Biochemist: The target is sperm whale Rap1 GTPase-GDP dissociation stimulator 1-like isoform X1.

Target sequence: MLSAGVTEAVLKFLKSEMPPVQFKLLGTLRMLIDAQAEAAEQLGTNVKLVERLVEWCEAKDHAGVMGESNRLLSALIRHSKSKVSPGGNRSFIYEID

Starting binder: MEEEEEEIEFSPKAKSFFIALLLKILLGEPPSKKEKEKFEKMVDKIFKPYGDTETARTKKNQLYRVIDILYSDASEKELLEALFILADVLGVD

Modelled complex:
């Protein structure tokens, strides 16, 4: 089970402007979350994380980071399909479906 | 010469353990001495089905190094090294 502190730690590493760090973290998360649905749900309900991933999917400045962001977002959507975020994460995940 | 280009597909149980390692890396929280021993035994257990191939031995040693970094008084730079090692074990390139 992930704590709120873990999600913030992930966001801090994602704020790094070092594409190799971003790529490795995103890829590692993608490879692991299909085995841990609770982790995927906690990450996928975090509005700031999802917004960051969407930004990278659209930036097109770093193909590797953009690709891993897309793959991670898709994996998060698969795990959170039946879930609605009560904190105002209104439907972005449902709309990408 | 080793010809076996093994593709190690980790079980869901192994992946749950790797998530625990990732969280320790991200938080910078070292495992306790008792927890360190459990992590090392879990690495042994995870790689037991793959035998003593060069690929399995290399990845196993990489995970021991991740654990050693976590047990040390690791700097942020060392924690990033641990992240890169874990990613390499999983085949993230």
């Amino acid at each position: 089970m992930l704590s709120a502190g873990v999600t913030e730690a992930v966001l801090k590493f994602l704020k790094s402007e070092m594409p190799p760090v971003q790529f490795k973290l995103l890829g590692t998360l993608r490879m692991l979350i299909d085995a841990q649905a609770e982790a995927a749900e906690q990450l996928g309900t975090n509005v700031k994380l999802v917004e960051r991933l969407v930004e990278w999917c659209e930036a097109k400045d770093h193909a590797g980071v953009m690709g891993e962001s897309n793959r991670l977002l898709s994996a998060l959507i698969r795990h959170s399909k039946s879930k609605v975020s009560p904190g105002g994460n209104r439907s972005f995940i449902y709309e990408i479906d | 010469m080793e010809e076996e280009e093994e593709e190690i597909e980790f079980s869901p149980k192994a992946k749950s353990f790797f998530i625990a390692l990732l969280l320790k890396i991200l938080l910078g929280e070292p495992p306790s001495k008792k927890e360190k021993e459990k992590f090392e035994k879990m690495v042994d257990k995870i790689f037991k089905p793959y035998g003593d191939t060069e690929t399995a031995r290399t990845k196993k040693n990489q995970l021991y190094r991740v654990i050693d970094i976590l047990y040390s008084d690791a700097s942020e730079k060392e924690l990033l090294e641990a992240l890169f090692i874990l990613a390499d074990v999983l085949g993230v390139d």

All structures and binding effects here are computed, with no experimental test.

In the first trial, what does proline in place of the binder's Val92 do?

Structural biologist: This loop valine touches target Lys24 and Gly27, and its backbone hydrogen-bonds to Lys24. The swap scores below the starting design, our reference. No reliable pose emerges; proline may distort the backbone that makes that bond.

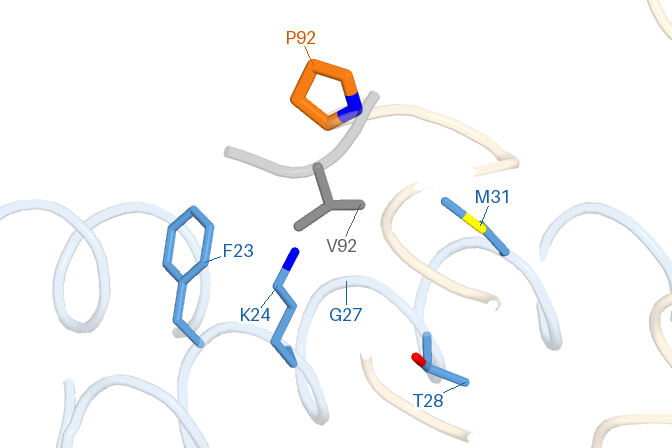
Proline (orange) in place of Val92 (gray), with target Lys24 and Gly27 (blue). These views use one predicted model apiece and draw its polar contacts as dashes; only those that persist from model to model count as bonds in the text.

Biochemist: And methionine in place of Leu90?

Structural biologist: Leu90, on binder helix 4, rests against target Leu32. Predicted affinity decreases. The binder's placement becomes uncertain, perhaps because flexible methionine fits less snugly.

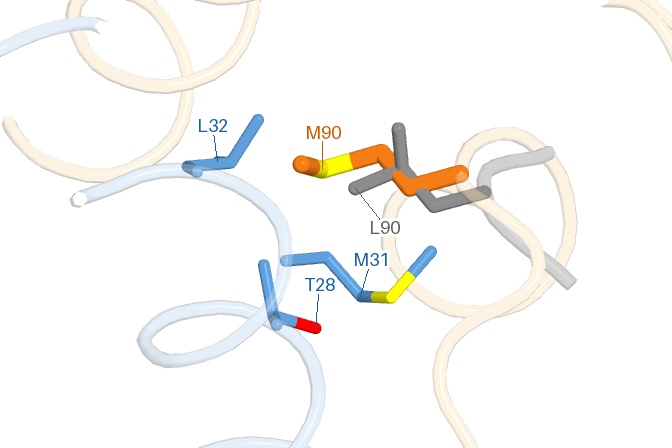
Methionine in place of Leu90, overlaid on the earlier pose, with target Met31 and Leu32.

Biochemist: What about tyrosine in place of that leucine?

Structural biologist: It also scores below the reference, with no dependable pose. Both results suggest a preference for leucine's compact, branched shape.

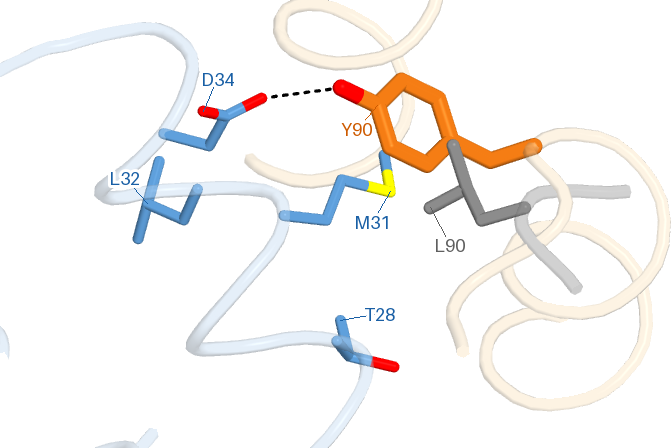
Tyrosine in place of Leu90, with target Met31 and Leu32.

Biochemist: How about valine in place of Leu23, arginine in place of Leu26 and glutamine in place of Leu86?

Structural biologist: On helix 1, Leu23 touches target Leu2 and Val6, and Leu26 target Phe13 and Leu25; on helix 4, Leu86 meets target Thr28. Predicted affinity decreases, and docking is unresolved. Polar groups probably suit this greasy surface poorly, though no swap is isolated.

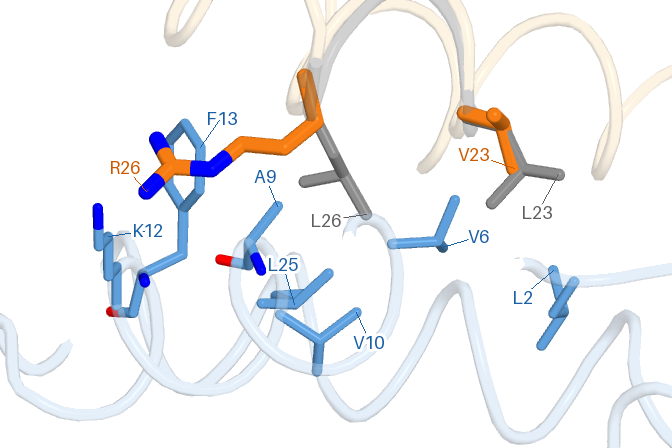
Arginine and valine in place of Leu26 and Leu23, overlaid on the earlier pose, with target Val6 and Phe13.

Biochemist: Tyrosine in place of Leu22, with phenylalanine in place of Leu70?

Structural biologist: Leu22, on helix 1, contacts target Thr28 and Leu29; Leu70, on helix 3, has no lasting target contact. The pair scores below the reference and finds no convincing pose. Either ring might cause crowding.

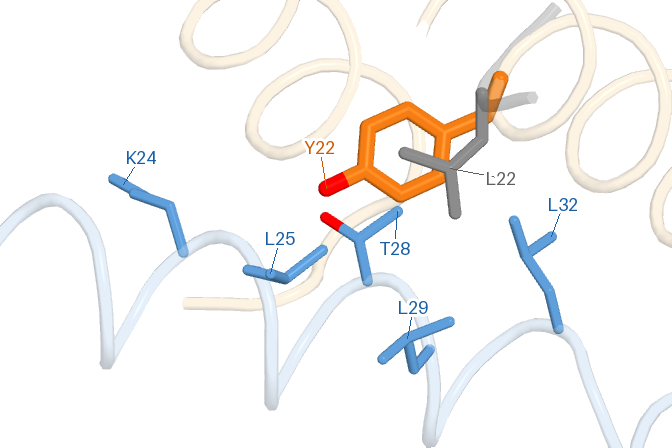
Tyrosine in place of Leu22, overlaid on the earlier pose, with target Thr28 and Leu29.

Biochemist: Isoleucine in place of Ser16, plus glutamate in place of Asp93?

Structural biologist: Ser16, on helix 1, grazes target Gln36, and terminal Asp93 brushes target Phe23 and Lys24. Predicted affinity decreases. Without a trustworthy pose, the cause stays open.

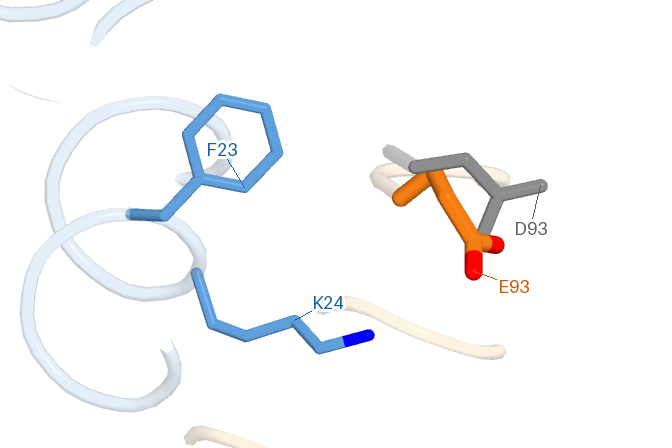
Glutamate in place of Asp93, with target Phe23 and Lys24.

Biochemist: What does methionine in place of Phe84 do?

Structural biologist: That helix 4 ring lies against target Pro20, Val21 and Lys24. The variant scores above the reference and replaces it. Met84 keeps only Lys24, while binder Leu90 gains target Thr28. A slimmer side chain may let the helix settle better.

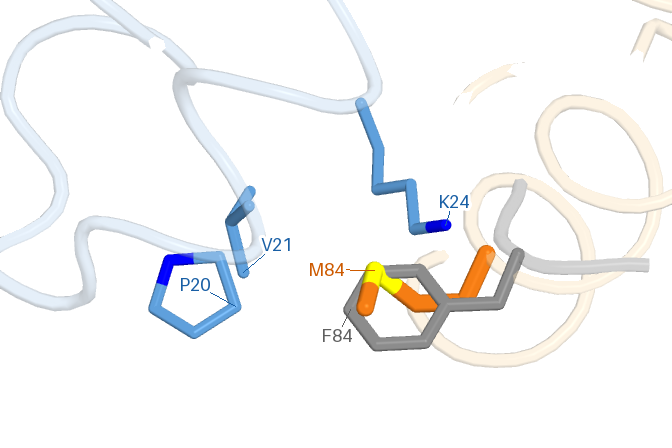
Methionine in place of Phe84, with target Pro20, Val21 and Lys24.

Biochemist: And asparagine in place of Glu2, with proline in place of Leu80?

Structural biologist: Glu2, in a loop, lacks a steady target partner; Leu80, on helix 4, touches target Phe13 and Val21. Predicted affinity increases, and both swaps carry forward. Pro80 keeps those partners and adds target Glu17, while binder Lys15 picks up target Ala35. Asn2 stays unengaged, so proline seems the likelier contributor, though it isn't tested alone.

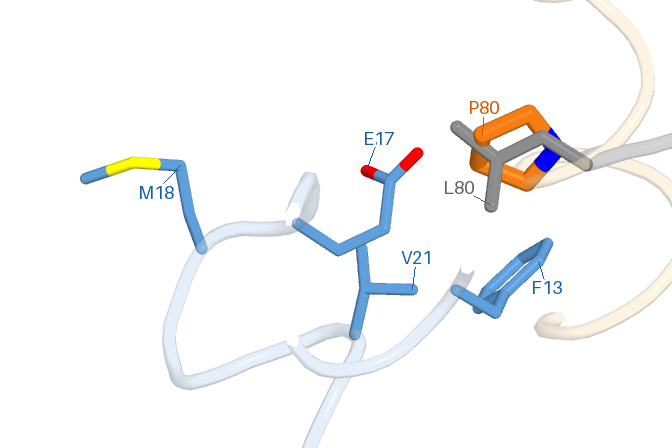
Proline in place of Leu80, with target Phe13, Glu17 and Val21.

Biochemist: Methionine in place of Leu22?

Structural biologist: Leu22 now sits against target Leu25 and Thr28. This trial scores below the reference. Methionine reaches target Leu29 and Leu32 instead, apparently a poorer fit despite similar hydrophobicity.

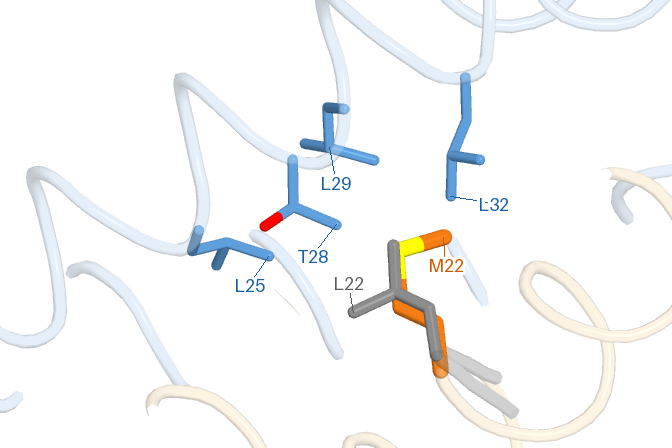
Methionine in place of Leu22, with target Leu25, Thr28, Leu29 and Leu32.

Biochemist: What about threonine in place of Ala20 and alanine in place of Leu27?

Structural biologist: Both are on helix 1, where Ala20 has no regular target contact and Leu27 now meets target Ala9. Predicted affinity increases, making this the reference. Thr20 skims target Leu32, and Ala27 touches target Val6. Binder Pro12, Lys15 and Ile19 gain target Ala35, Met31 and Thr28, respectively; Lys15 leaves target Leu32 and Ala35, and binder Phe18 leaves Leu32. The helix seems to reseat, through either swap or both.

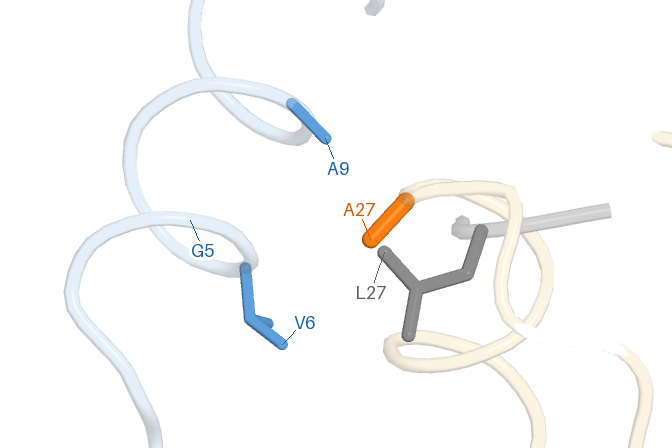
Alanine in place of Leu27, with target Gly5, Val6 and Ala9.

Biochemist: Methionine in place of Lys15, with leucine in place of Ile19?

Structural biologist: These helix 1 residues share target Met31, and Ile19 also covers target Thr28 and Leu32. The pair scores below the reference. The pose shifts: both new residues touch Leu32, Met15 adds target Ala35, and binder Pro12's backbone hydrogen-bonds to target Gln36. Losing their Met31 contacts may outweigh the gains.

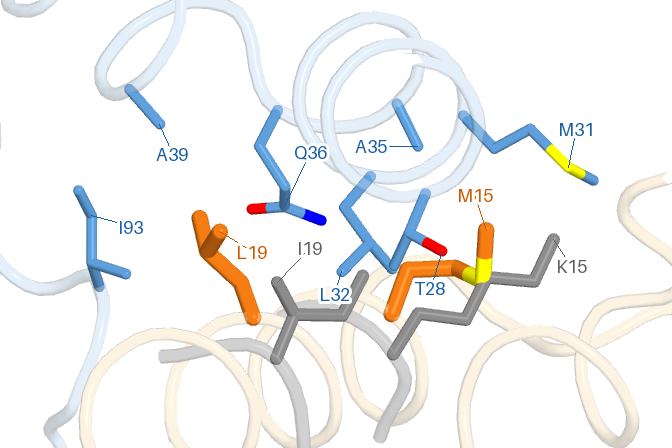
Leucine and methionine in place of Ile19 and Lys15, with target Met31, Leu32 and Ala35.

Biochemist: Aspartate in place of Ser16?

Structural biologist: The serine lightly touches target Leu32 and Gln36. Predicted affinity decreases sharply. Asp16 only grazes Gln36, and binder Pro12, Lys15 and Ile19 lose their recently gained contacts, although binder Leu23 gains target Val6. A charge beside hydrophobic Leu32 is plausibly costly.

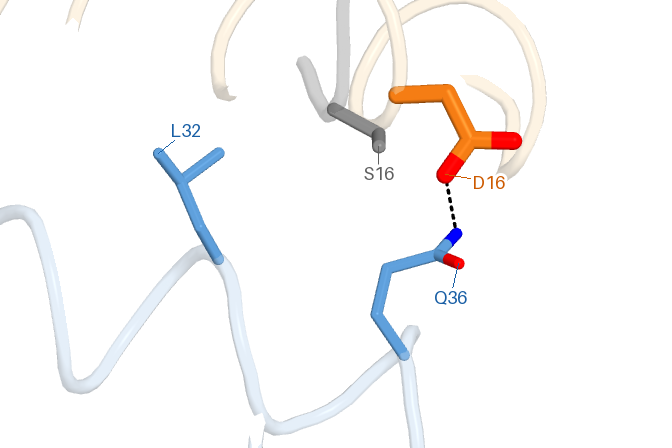
Aspartate in place of Ser16, with target Leu32 and Gln36.

Biochemist: And threonine in place of Ile19?

Structural biologist: Ile19 spans target Thr28, Met31 and Leu32. The swap scores far below the reference. Threonine merely brushes target Leu32 and Gln36, and neighboring contacts rearrange. It branches like isoleucine but is probably too small and polar for this patch.

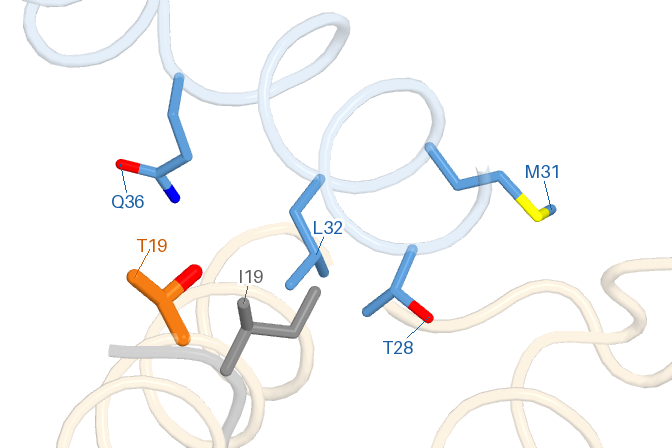
Threonine in place of Ile19, with target Thr28, Met31 and Leu32.

Biochemist: Arginine in place of Lys15, isoleucine in place of Glu76 and glutamate in place of Leu83?

Structural biologist: Lys15 contacts target Met31. On helix 4, Glu76 has no stable target partner, while Leu83 covers target Leu25 and Thr28. Predicted affinity decreases greatly, and no pose is credible. Burying glutamate's charge is a likely cause, but the other swaps could contribute.

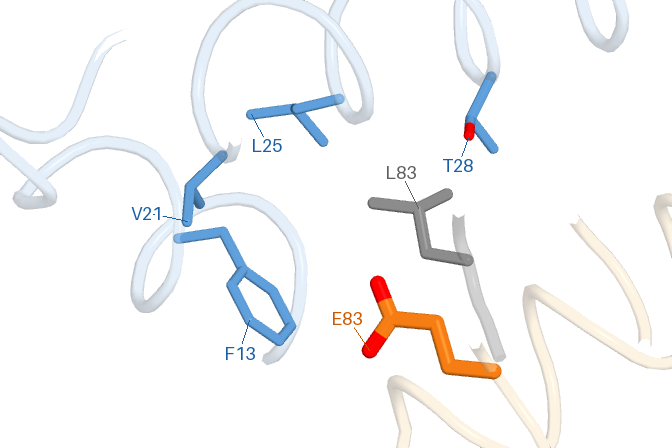
Glutamate in place of Leu83, with target Leu25 and Thr28.

Biochemist: Isoleucine in place of Leu23, with leucine in place of Glu29?

Structural biologist: Leu23 now touches target Leu29, and the binder's loop residue Glu29 skims target Ser3 and Val6. This scores below the reference. In a shifted pose, Ile23 meets Val6, the new leucine finds no steady partner, and binder Pro12, Lys15 and Ile19 again shed contacts. The pair may unseat helix 1.

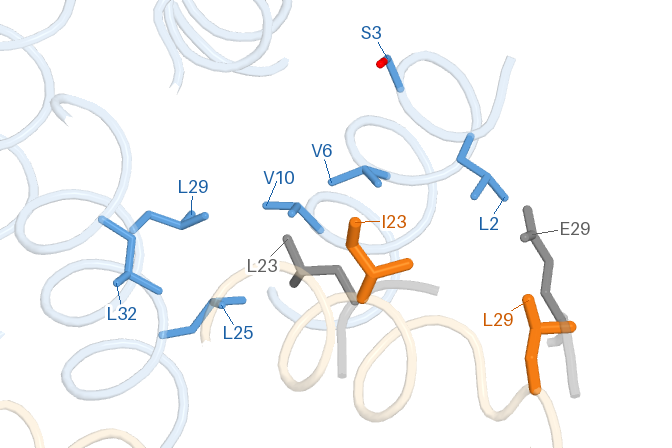
Isoleucine and leucine in place of Leu23 and Glu29, with target Ser3, Val6 and Leu29.

Biochemist: What does asparagine in place of Asp93 do?

Structural biologist: Asp93 makes glancing contact with target Phe23 and Glu68. Predicted affinity increases, so the swap is kept. Asn93 nestles against both, hydrogen-bonding to the target's Phe23 backbone, Lys24 and Glu68. The neutral amide can donate hydrogen bonds and probably relieves repulsion from Glu68.

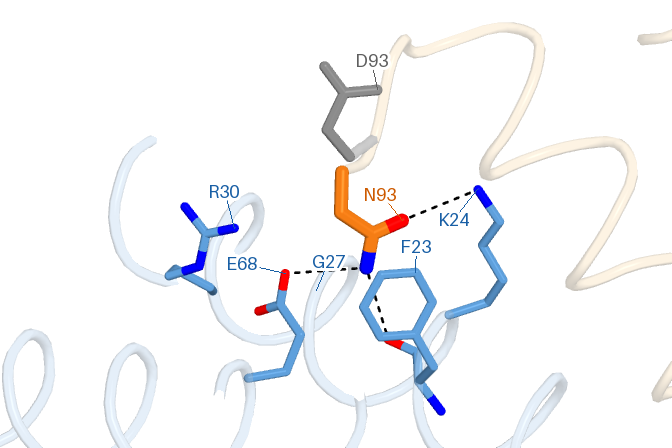
Asparagine in place of Asp93, with target Phe23, Lys24 and Glu68.

Biochemist: Alanine in place of Ser16, phenylalanine in place of Leu22 and leucine in place of Ile67?

Structural biologist: Ser16 brushes target Leu32, Ala35 and Gln36; neither Leu22 nor helix 3's Ile67 now holds a target contact. The trio scores above the reference and is kept. Ala16 rests on Gln36, Phe22 grazes target Leu25, and Leu67 stays unengaged. Binder Leu23, Leu26 and Leu83 gain target Val6, Ala9 and Phe13, respectively, while Asn93 stops packing against target Glu68. Better seating of both helices may explain this, but no single swap can be credited.

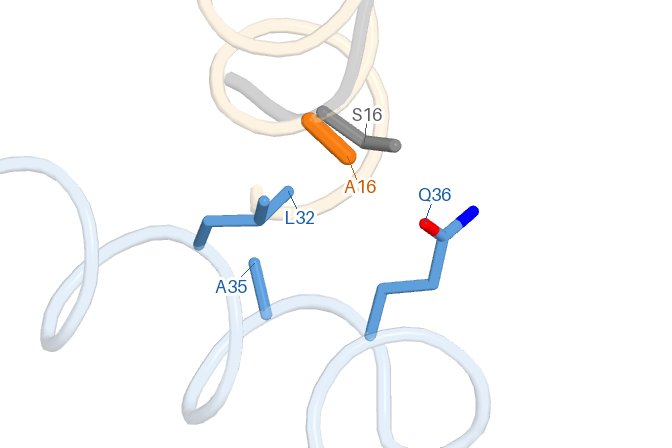
Alanine in place of Ser16, with target Leu32, Ala35 and Gln36.

Biochemist: Which design is best overall?

Structural biologist: That one, which scores far above the start and has a confidently predicted interface. It carries Asn2, Ala16, Thr20, Phe22, Ala27, Leu67, Pro80, Met84 and Asn93.

Final binder: MNEEEEEIEFSPKAKAFFITLFLKILAGEPPSKKEKEKFEKMVDKIFKPYGDTETARTKKNQLYRVLDILYSDASEKELPEALMILADVLGVN

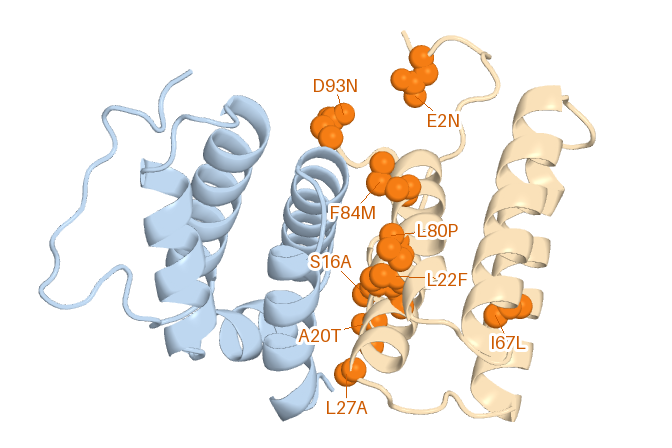
The final complex, target pale blue and binder pale orange, with changed side chains as orange spheres.

Biochemist: So what does this target want from a binder?

Structural biologist: The predictions favor two largely hydrophobic helical faces. On helix 1, that means isoleucine at 19 against target Thr28, Met31 and Leu32, and leucines at 23 and 26 covering target Val6, Leu29 and Phe13. Small residues suit 16 and 27, though those alanines arrive alongside other swaps. On helix 4, Pro80, Leu83, Met84 and Ala87 cover the surface around target Phe13, Val21 and Lys24, while Leu90 meets target Met31.

At the edges, binder Glu29 hydrogen-bonds to target Ser3, and Val92's backbone to target Lys24. A neutral amide is favored at 93, although its contacts are less certain in the final model.

The predictions argue most clearly against aspartate at binder position 16 and threonine at 19, and also against proline at 92, methionine at 22, and methionine or tyrosine at 90. Charges at 26 and 83 look unfavorable too, but only on the evidence of combined swaps.